Engineer: The target is a DUF2513 domain-containing protein from Pseudomonadota. Its site spans a helix, neighboring strands and their loops.

Target sequence: MKRDMDLVRNLLLEIEDGRRAFDLLTPEIAEILGEDGAGKMPREQAELIEYHLALLDEAGLITIQAKLSGAVWQIGQITWAGHDFLDTIRDPAIWRETKAGAKQAGGFSIDLLKALAKGLIKKKIEQHTGVELDL

Starting minibinder, 64 residues: MTLAEKYASRMLELARQVRNPEARAYYEKISRGIAEGKNDANGTPFNDELIRRAERHLAKQAAQ

The two are predicted to dock like this:
């Protein structure tokens, strides 16, 4: 399963906005449990979200307070590093240009995305103000 | 007893009453996951929903 950088950014934004619980109940599990109205999402989408939450935790950007395999993940908080990363990529225009740059570099890493986003922010401010920034 | 331990214990009590073995295994897994959580404030409203799912299952089971 490949990392999806848009999903990484969107999950962080959702968690920052207050989402602490990810109910990942699939149709198959919902049927076994007798839950009306089918599952919450397709199995493939649920697995993709679980994968990315685990990566965010491994990267130290969030904490996981509880994880219940195939059901529910509960987020503790965004870490300091998670906030720093999100702040560099929050602006949609910066994010689009950051992704384009990372794709040209042939890959993706948190450090690469941060560096690209900071460079784009610096360039944009200097072009607008004429002031050289030391970032 | 911590709030997480109370939730996990209640979930296990409900799971033991579930006849369908796949559903029972699912609820037992939830009980273990709650017990392994970091604190009892951990998703209290969401743990309430997990308990309600098990209770709904048992209510439907009893009506059969």
């Amino acid at each position: 399963m490949k990392r999806d950088m848009d999903l990484v950014r969107n999950l962080l934004l959702e968690i920052e906005d207050g989402r602490r619980a990810f109910d990942l109940l699939t149709p198959e599990i919902a049927e076994i449990l007798g839950e009306d109205g089918a599952g919450k999402m397709p199995r493939e989408q649920a697995e993709l979200i679980e994968y990315h939450l685990a990566l965010l935790d491994e990267a130290g950007l969030i904490t996981i307070q509880a994880k219940l395999s195939g059901a529910v993940w509960q987020i503790g908080q965004i870490t300091w590093a998670g906030h720093d990363f999100l702040d560099t990529i929050r602006d949609p225009a910066i994010w689009r240009e950051t992704k384009a740059g990372a794709k040209q570099a042939g890959g993706f890493s948190i450090d690469l995305l941060k560096a690209l986003a900071k460079g784009l922010i610096k360039k944009k401010i200097e072009q607008h103000t004429g002031v050289e920034l030391d970032l | 007893m911590t709030l997480a331990e109370k939730y996990a214990s209640r979930m296990l009590e409900l799971a033991r009453q579930v006849r369908n073995p796949e559903a029972r295994a699912y609820y037992e897994k939830i009980s273990r996951g709650i017990a392994e959580g970091k604190n009892d404030a951990n998703g209290t409203p969401f743990n309430d929903e997990l308990i309600r799912r098990a209770e709904r299952h048992l209510a439907k089971q009893a009506a059969q």

How do they meet?

Analyst: All structures and binding effects here are computed predictions, not laboratory measurements. On binder helix 2, Glu22, Ala23, Tyr26 and Tyr27 cover the target's hydrophobic Ile29, Ile32 and Leu33. On binder helix 3, Phe46 rests against target Ala21, Asp23 and Val72, while binder Arg53 and Arg56 form salt bridges with target Asp23 and Glu35, respectively.

Engineer: Quick sanity check on K29M/H57E: gain, loss, or wash?

Analyst: A large predicted loss, with no reliable placement on the target. Binder Lys29 only grazes target Leu68, but binder His57 lies against target Leu33 and hydrogen-bonds to its backbone. Glutamate may suit that spot poorly, though either mutation could be responsible.

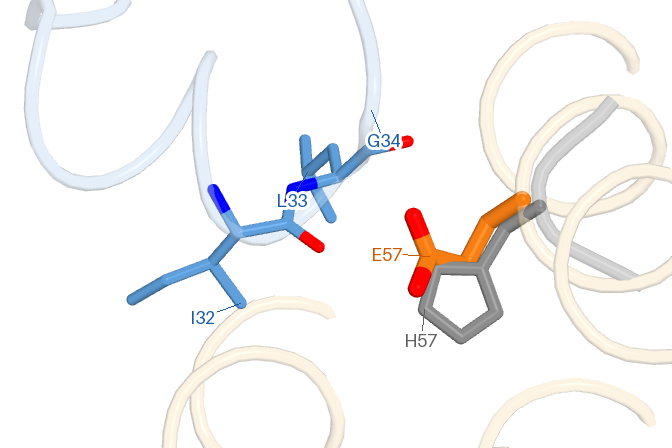
H57E near target Ile32, Leu33 and Gly34, with the old side chain gray, the new one orange and target residues blue. Dashes in these pictures mark polar contacts in a single prediction; the description keeps to bonds found in a majority of the models.

Engineer: Is the K38L/G43S mutant a better binder than the running best?

Analyst: Yes, it is predicted to be better, and becomes the running best. In the binder's loop, Lys38 merely brushes target Gln65, whereas leucine settles against target Ala66. Binder Ser43 adds light contact with target Gln65 and Gln74. Nonpolar packing plausibly helps, but the mutations aren't separated.

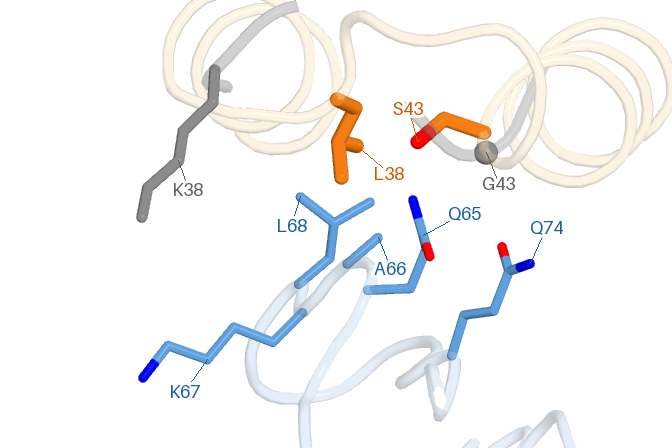
K38L/G43S near target Gln65, Ala66 and Gln74, with the old binder overlaid on the new pose.

Engineer: Assess whether G37M/D40P damages binding.

Analyst: It does; predicted binding suffers badly, and no convincing complex forms. Proline cannot reproduce the side-chain hydrogen bond from binder Asp40 to target Gln65. Replacing glycine and adding proline also restrict the backbone, which may distort the loop.

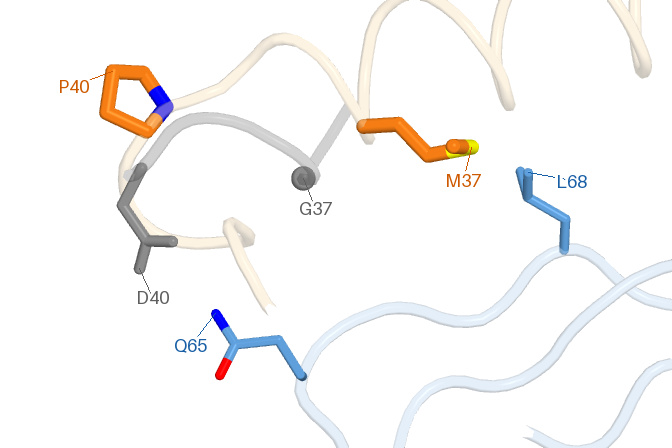
G37M/D40P overlaid on the earlier pose, near target Gln65 and Leu68.

Engineer: Should A23S/R53M go into the affinity-maturation round?

Analyst: No; it seems to undermine modelled binding, and the pose is uncertain. Methionine cannot keep binder Arg53's salt bridge to target Asp23, while binder Ser23 would put a hydroxyl beside the target's hydrophobic Ile32 and Leu33. Either could hurt.

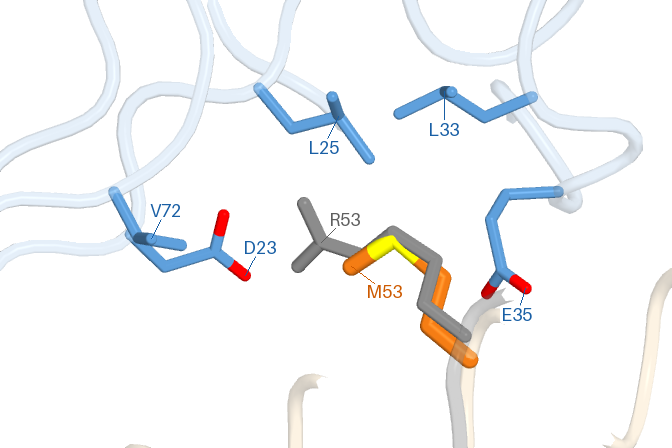
R53M near target Asp23, Leu25 and Glu35.

Engineer: Quick check on L38F/E49K: gain, loss, or wash?

Analyst: A predicted gain, and the new running best. On binder helix 3, Glu49 has no lasting contact, but lysine pairs with target Asp23. Binder Phe38 gives up target Ala66 and only skims Gln65, while binder Lys29 gains packing against target Leu68. The charge reversal looks the likelier contributor.

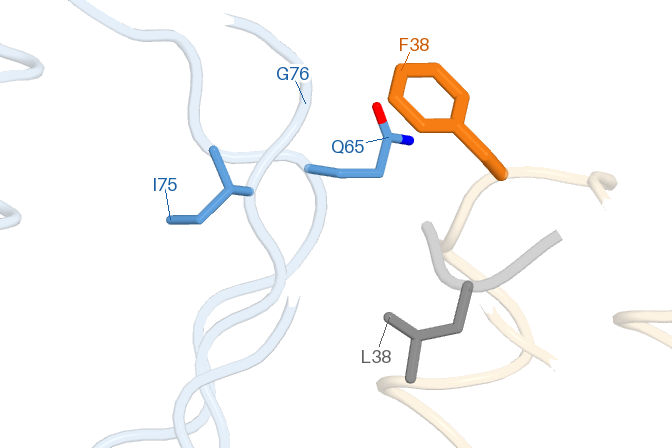
L38F near target Gln65, Ile75 and Gly76, with the old binder overlaid on the new pose.

Engineer: Does K29D/F38K bind better than the running best?

Analyst: No, they're predicted to be on par, so the running best stays. Binder Asp29 trades packing against target Leu68 for packing and extra hydrogen bonding with Ser69. Binder Lys38 remains peripheral, and binder Asp40 gains a salt bridge to target Arg20. These changes may offset one another.

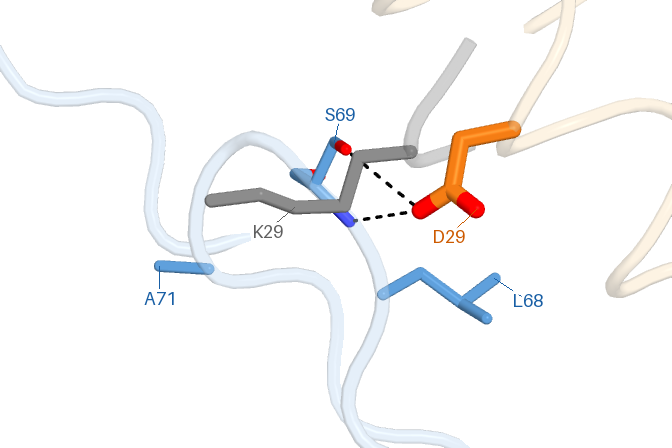
K29D near target Leu68, Ser69 and Ala71.

Engineer: Assess whether R19K/F38L damages binding.

Analyst: It doesn't; predicted binding is stable, and the running best stands. Binder loop position 19 has no persistent target contact with either side chain. Binder Leu38 leans on target Gln74, with no evident net benefit.

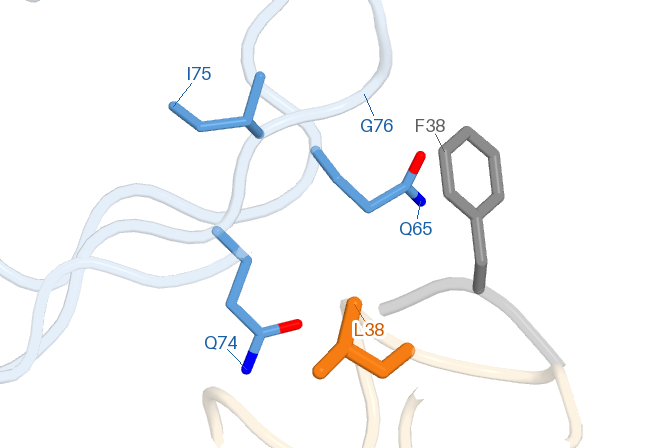
F38L near target Gln65, Gln74 and Gly76.

Engineer: Should K29D/F38L go into affinity maturation?

Analyst: Optional; modelled binding seems unaffected, and the pair isn't kept. Binder Asp29 adds hydrogen bonding to target Ser69, and binder Leu38's backbone bonds to target Gln65. Binder Tyr26 leaves target Ile29 for Ser69 and Gly70, so the interface seems rearranged without being improved.

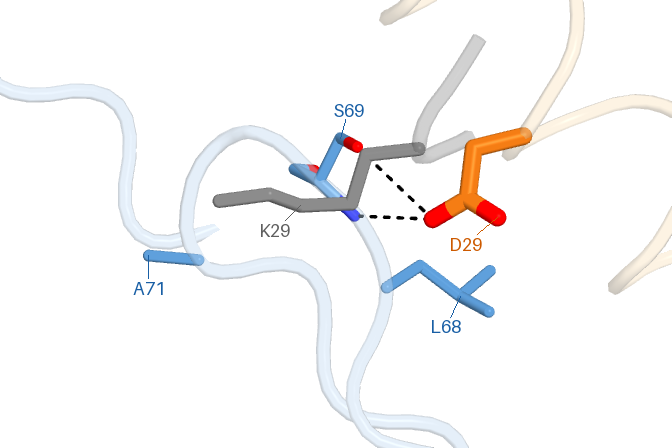
K29D beside target Leu68, Ser69 and Ala71.

Engineer: Sanity check on G37N/D40E/F46R: gain, loss, or wash?

Analyst: A large predicted loss. The loop mutations alter little direct contact, but binder Arg46 loses phenylalanine's packing against target Ala21 and Asp23, lying against target Leu68 and Val72. A charge among those nonpolar groups may be costly, though loop strain is also possible.

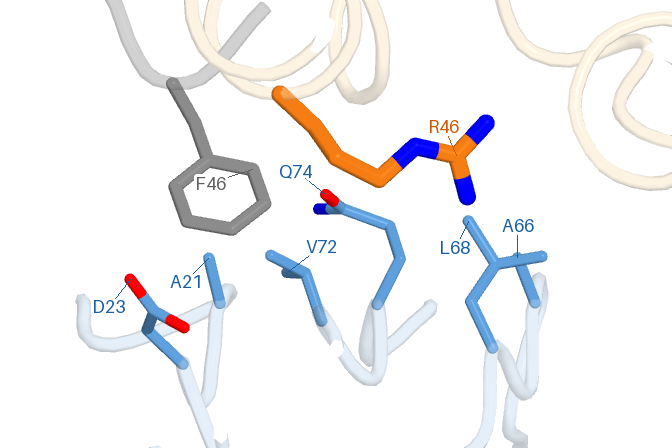
F46R near target Ala21, Asp23, Leu68 and Val72.

Engineer: Is K29E/F38L/S43D a better binder than the running best?

Analyst: Yes, by prediction, and it takes over as running best. Binder Glu29 keeps lysine's contacts with target Leu68 and Ser69, and binder Tyr26 gains a backbone hydrogen bond to that serine. Binder Leu38 meets target Ala66 and bonds through its backbone to Gln65, while binder Asp43 grazes target Ala21. Since F38L accompanies neutral outcomes earlier, Glu29, Asp43 or the combination probably matters.

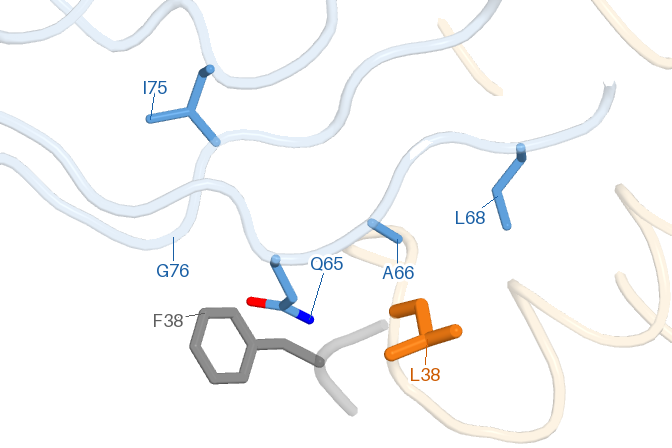
F38L near target Gln65, Ala66 and Leu68.

Engineer: Assess whether E29K/F46H damages binding.

Analyst: It does; computed binding falls sharply. Binder His46 retains target Ala21 but loses Asp23 and Val72, and binder positions 26 and 29 both release target Ser69. The smaller, more polar ring may cover the strands less well, with the lost hydrogen bonds adding to the cost.

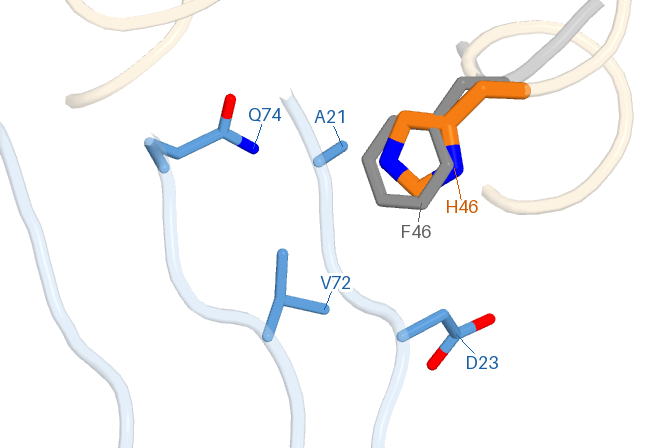
F46H near target Ala21, Asp23 and Val72.

Engineer: Should A23I/K49G/R53A go into affinity maturation?

Analyst: No; it seems to undermine predicted binding severely, leaving no dependable pose. Binder Lys49 and Arg53 both pair with target Asp23, and removing those charges is the likeliest cause. Glycine may also loosen helix 3, and the isoleucine's role is unresolved.

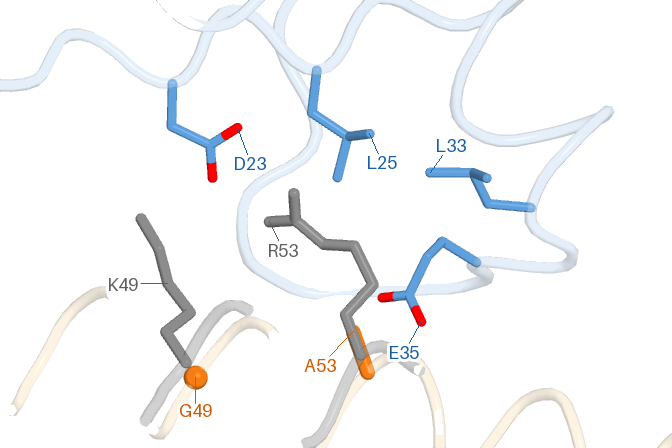
K49G/R53A overlaid on the earlier pose, near target Asp23, Leu25 and Glu35.

Engineer: Quick check on E29M/L38K: gain, loss, or wash?

Analyst: A predicted loss. Binder Met29 still touches target Leu68, but the hydrogen bonds from binder positions 26 and 29 to target Ser69 disappear. Binder Lys38 exchanges target Gln65 and Ala66 for a backbone bond with Lys67, apparently too little compensation.

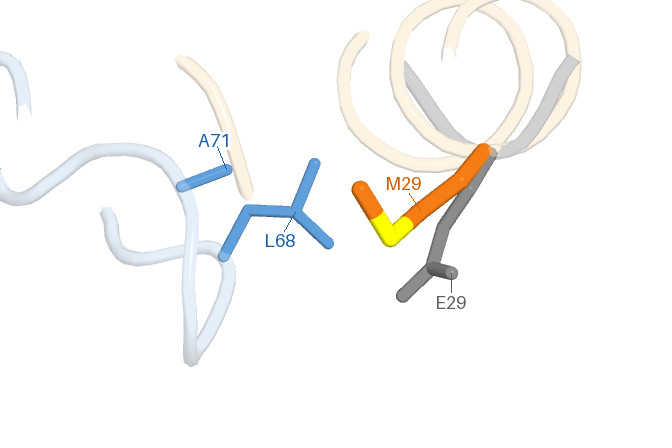
E29M near target Leu68 and Ala71, with the old binder overlaid on the new pose.

Engineer: Does S31Y/R53F/A62K bind better than the running best?

Analyst: No, it is predicted to be far poorer, and cannot be placed with confidence. Binder Ser31 and Ala62 make no sustained contact, so suspicion falls on binder Arg53. Phenylalanine might mimic its packing against target Leu25 and Leu33, but not its salt bridge to Asp23.

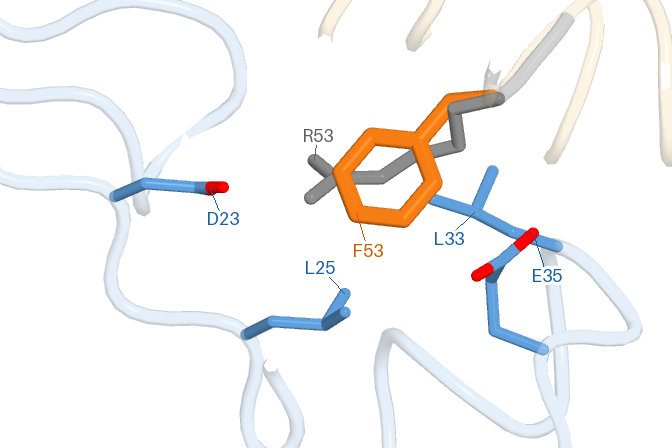
R53F overlaid on the earlier pose, near target Asp23, Leu25 and Leu33.

Engineer: Assess whether L38I/K49H damages binding.

Analyst: It does; modelled binding suffers. Binder His49, probably mostly neutral, offers target Asp23 a hydrogen bond in place of a salt bridge. Binder Ile38 contacts target Ala66 and Leu68 but loses the backbone bond to Gln65. Both changes could contribute.

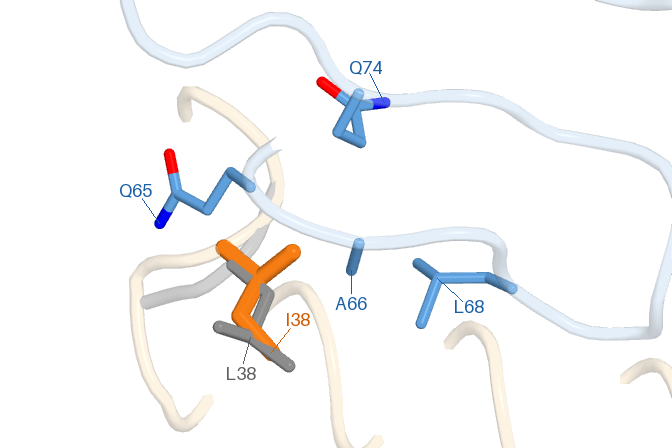
L38I near target Gln65, Ala66 and Leu68.

Engineer: Should Y27F/D43W go into affinity maturation?

Analyst: No; it seems to weaken predicted binding. Binder Phe27 still meets target Leu33, and binder Trp43 spreads over target Arg20, Ala21 and Gln74. However, binder Tyr26 and Glu29 lose their bonds to target Ser69, which may outweigh the added packing.

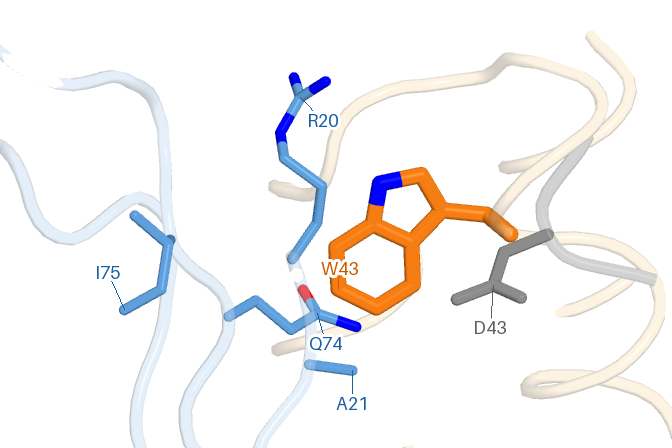
D43W near target Arg20, Ala21 and Gln74.

Engineer: Sanity check on Y26L/D40Y: gain, loss, or wash?

Analyst: A computed loss. Binder Leu26 touches target Ile32 and Leu33 but lacks tyrosine's contacts with Ile29 and Ser69, perhaps because it is shorter. Binder Tyr40 lies against target Gln65, which loses its hydrogen bond to the backbone of binder Gly37.

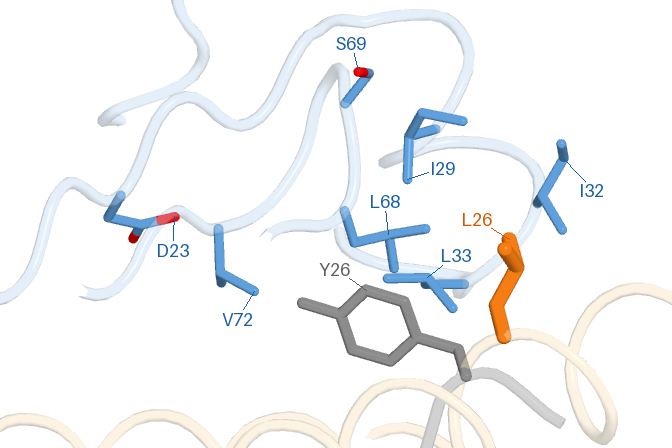
Y26L near target Ile29, Ile32, Leu33 and Ser69.

Engineer: Is A23Y/F46I a better binder than the running best?

Analyst: Yes, it is predicted to be better, and becomes the running best. Where alanine only skims the helix, binder Tyr23 packs against target Ile32, Leu33 and Leu68. The pose shifts: binder Glu22 moves to target Leu68, and binder Tyr26 leaves the target helix for Ala66 and Lys67. Binder Ile46 keeps only target Ala21, so the new ring seems the likelier source of the gain.

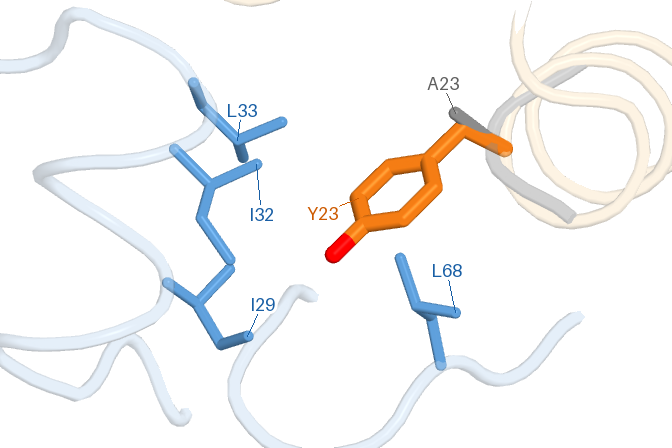
A23Y near target Ile32, Leu33 and Leu68, with the old binder overlaid on the new pose.

Engineer: Assess whether Y23A/N39L damages binding.

Analyst: It does; predicted binding suffers. Binder loop residue Leu39 gains packing against target Leu68 and Gln74, but binder Ala23 scarcely reaches the target helix, and binder Glu22 and Tyr26 slide back onto it. This suggests that Tyr23 holds the shifted pose, although N39L clouds the comparison.

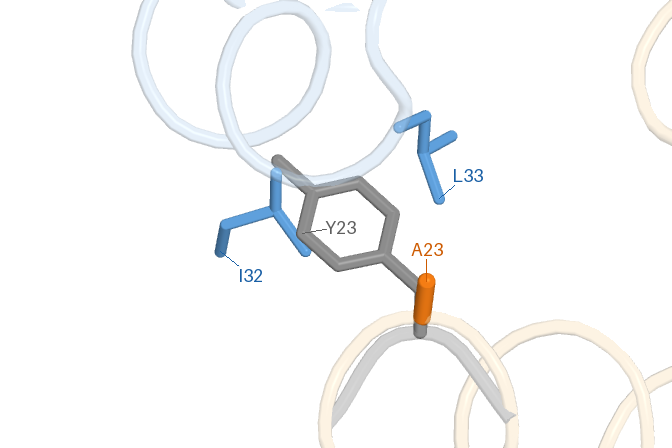
Y23A near target Ile32 and Leu33, with the old binder overlaid on the new pose.

Engineer: Which design ranks highest overall?

Analyst: The one carrying A23Y/K29E/K38L/G43D/F46I/E49K. It is predicted to bind far better than the start, with a confidently modelled interface.

Final sequence: MTLAEKYASRMLELARQVRNPEYRAYYEEISRGIAEGLNDANDTPINDKLIRRAERHLAKQAAQ

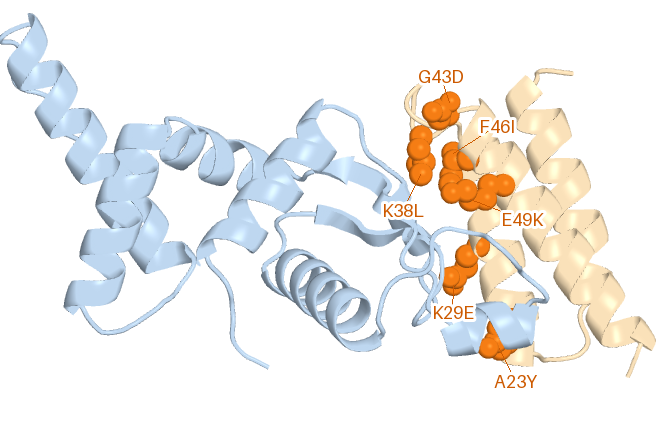
The final complex, with the target pale blue, the binder pale orange and side chains that differ from the start as orange spheres.

Engineer: What does this target want from a binder?

Analyst: The predictions favor positive charges along binder helix 3: Lys49 and Arg53 for target Asp23, Arg53 and Arg56 for target Glu35, and Lys60 for target Glu31. Binder His57 sits alongside them, against target Leu33.

On helix 2, they favor aromatics, with binder Tyr23 spanning target Ile32, Leu33 and Leu68, and binder Tyr26 covering target Ala66 through Leu68. Binder Glu29, Ile30 and Leu38 line the strands around target Gln65, Ala66 and Gln74, though positions 29 and 38 tolerate some alternatives. Binder position 46 appears to prefer a hydrophobic side chain, phenylalanine or isoleucine, against target Ala21.

Because the mutations come in groups, the warnings are inferences. In the binder, avoid removing positive charge at 49 or 53, putting polar residues at 46 or glutamate at 57, shrinking Tyr23 or Tyr26, and replacing the loop's Gly37 and Asp40.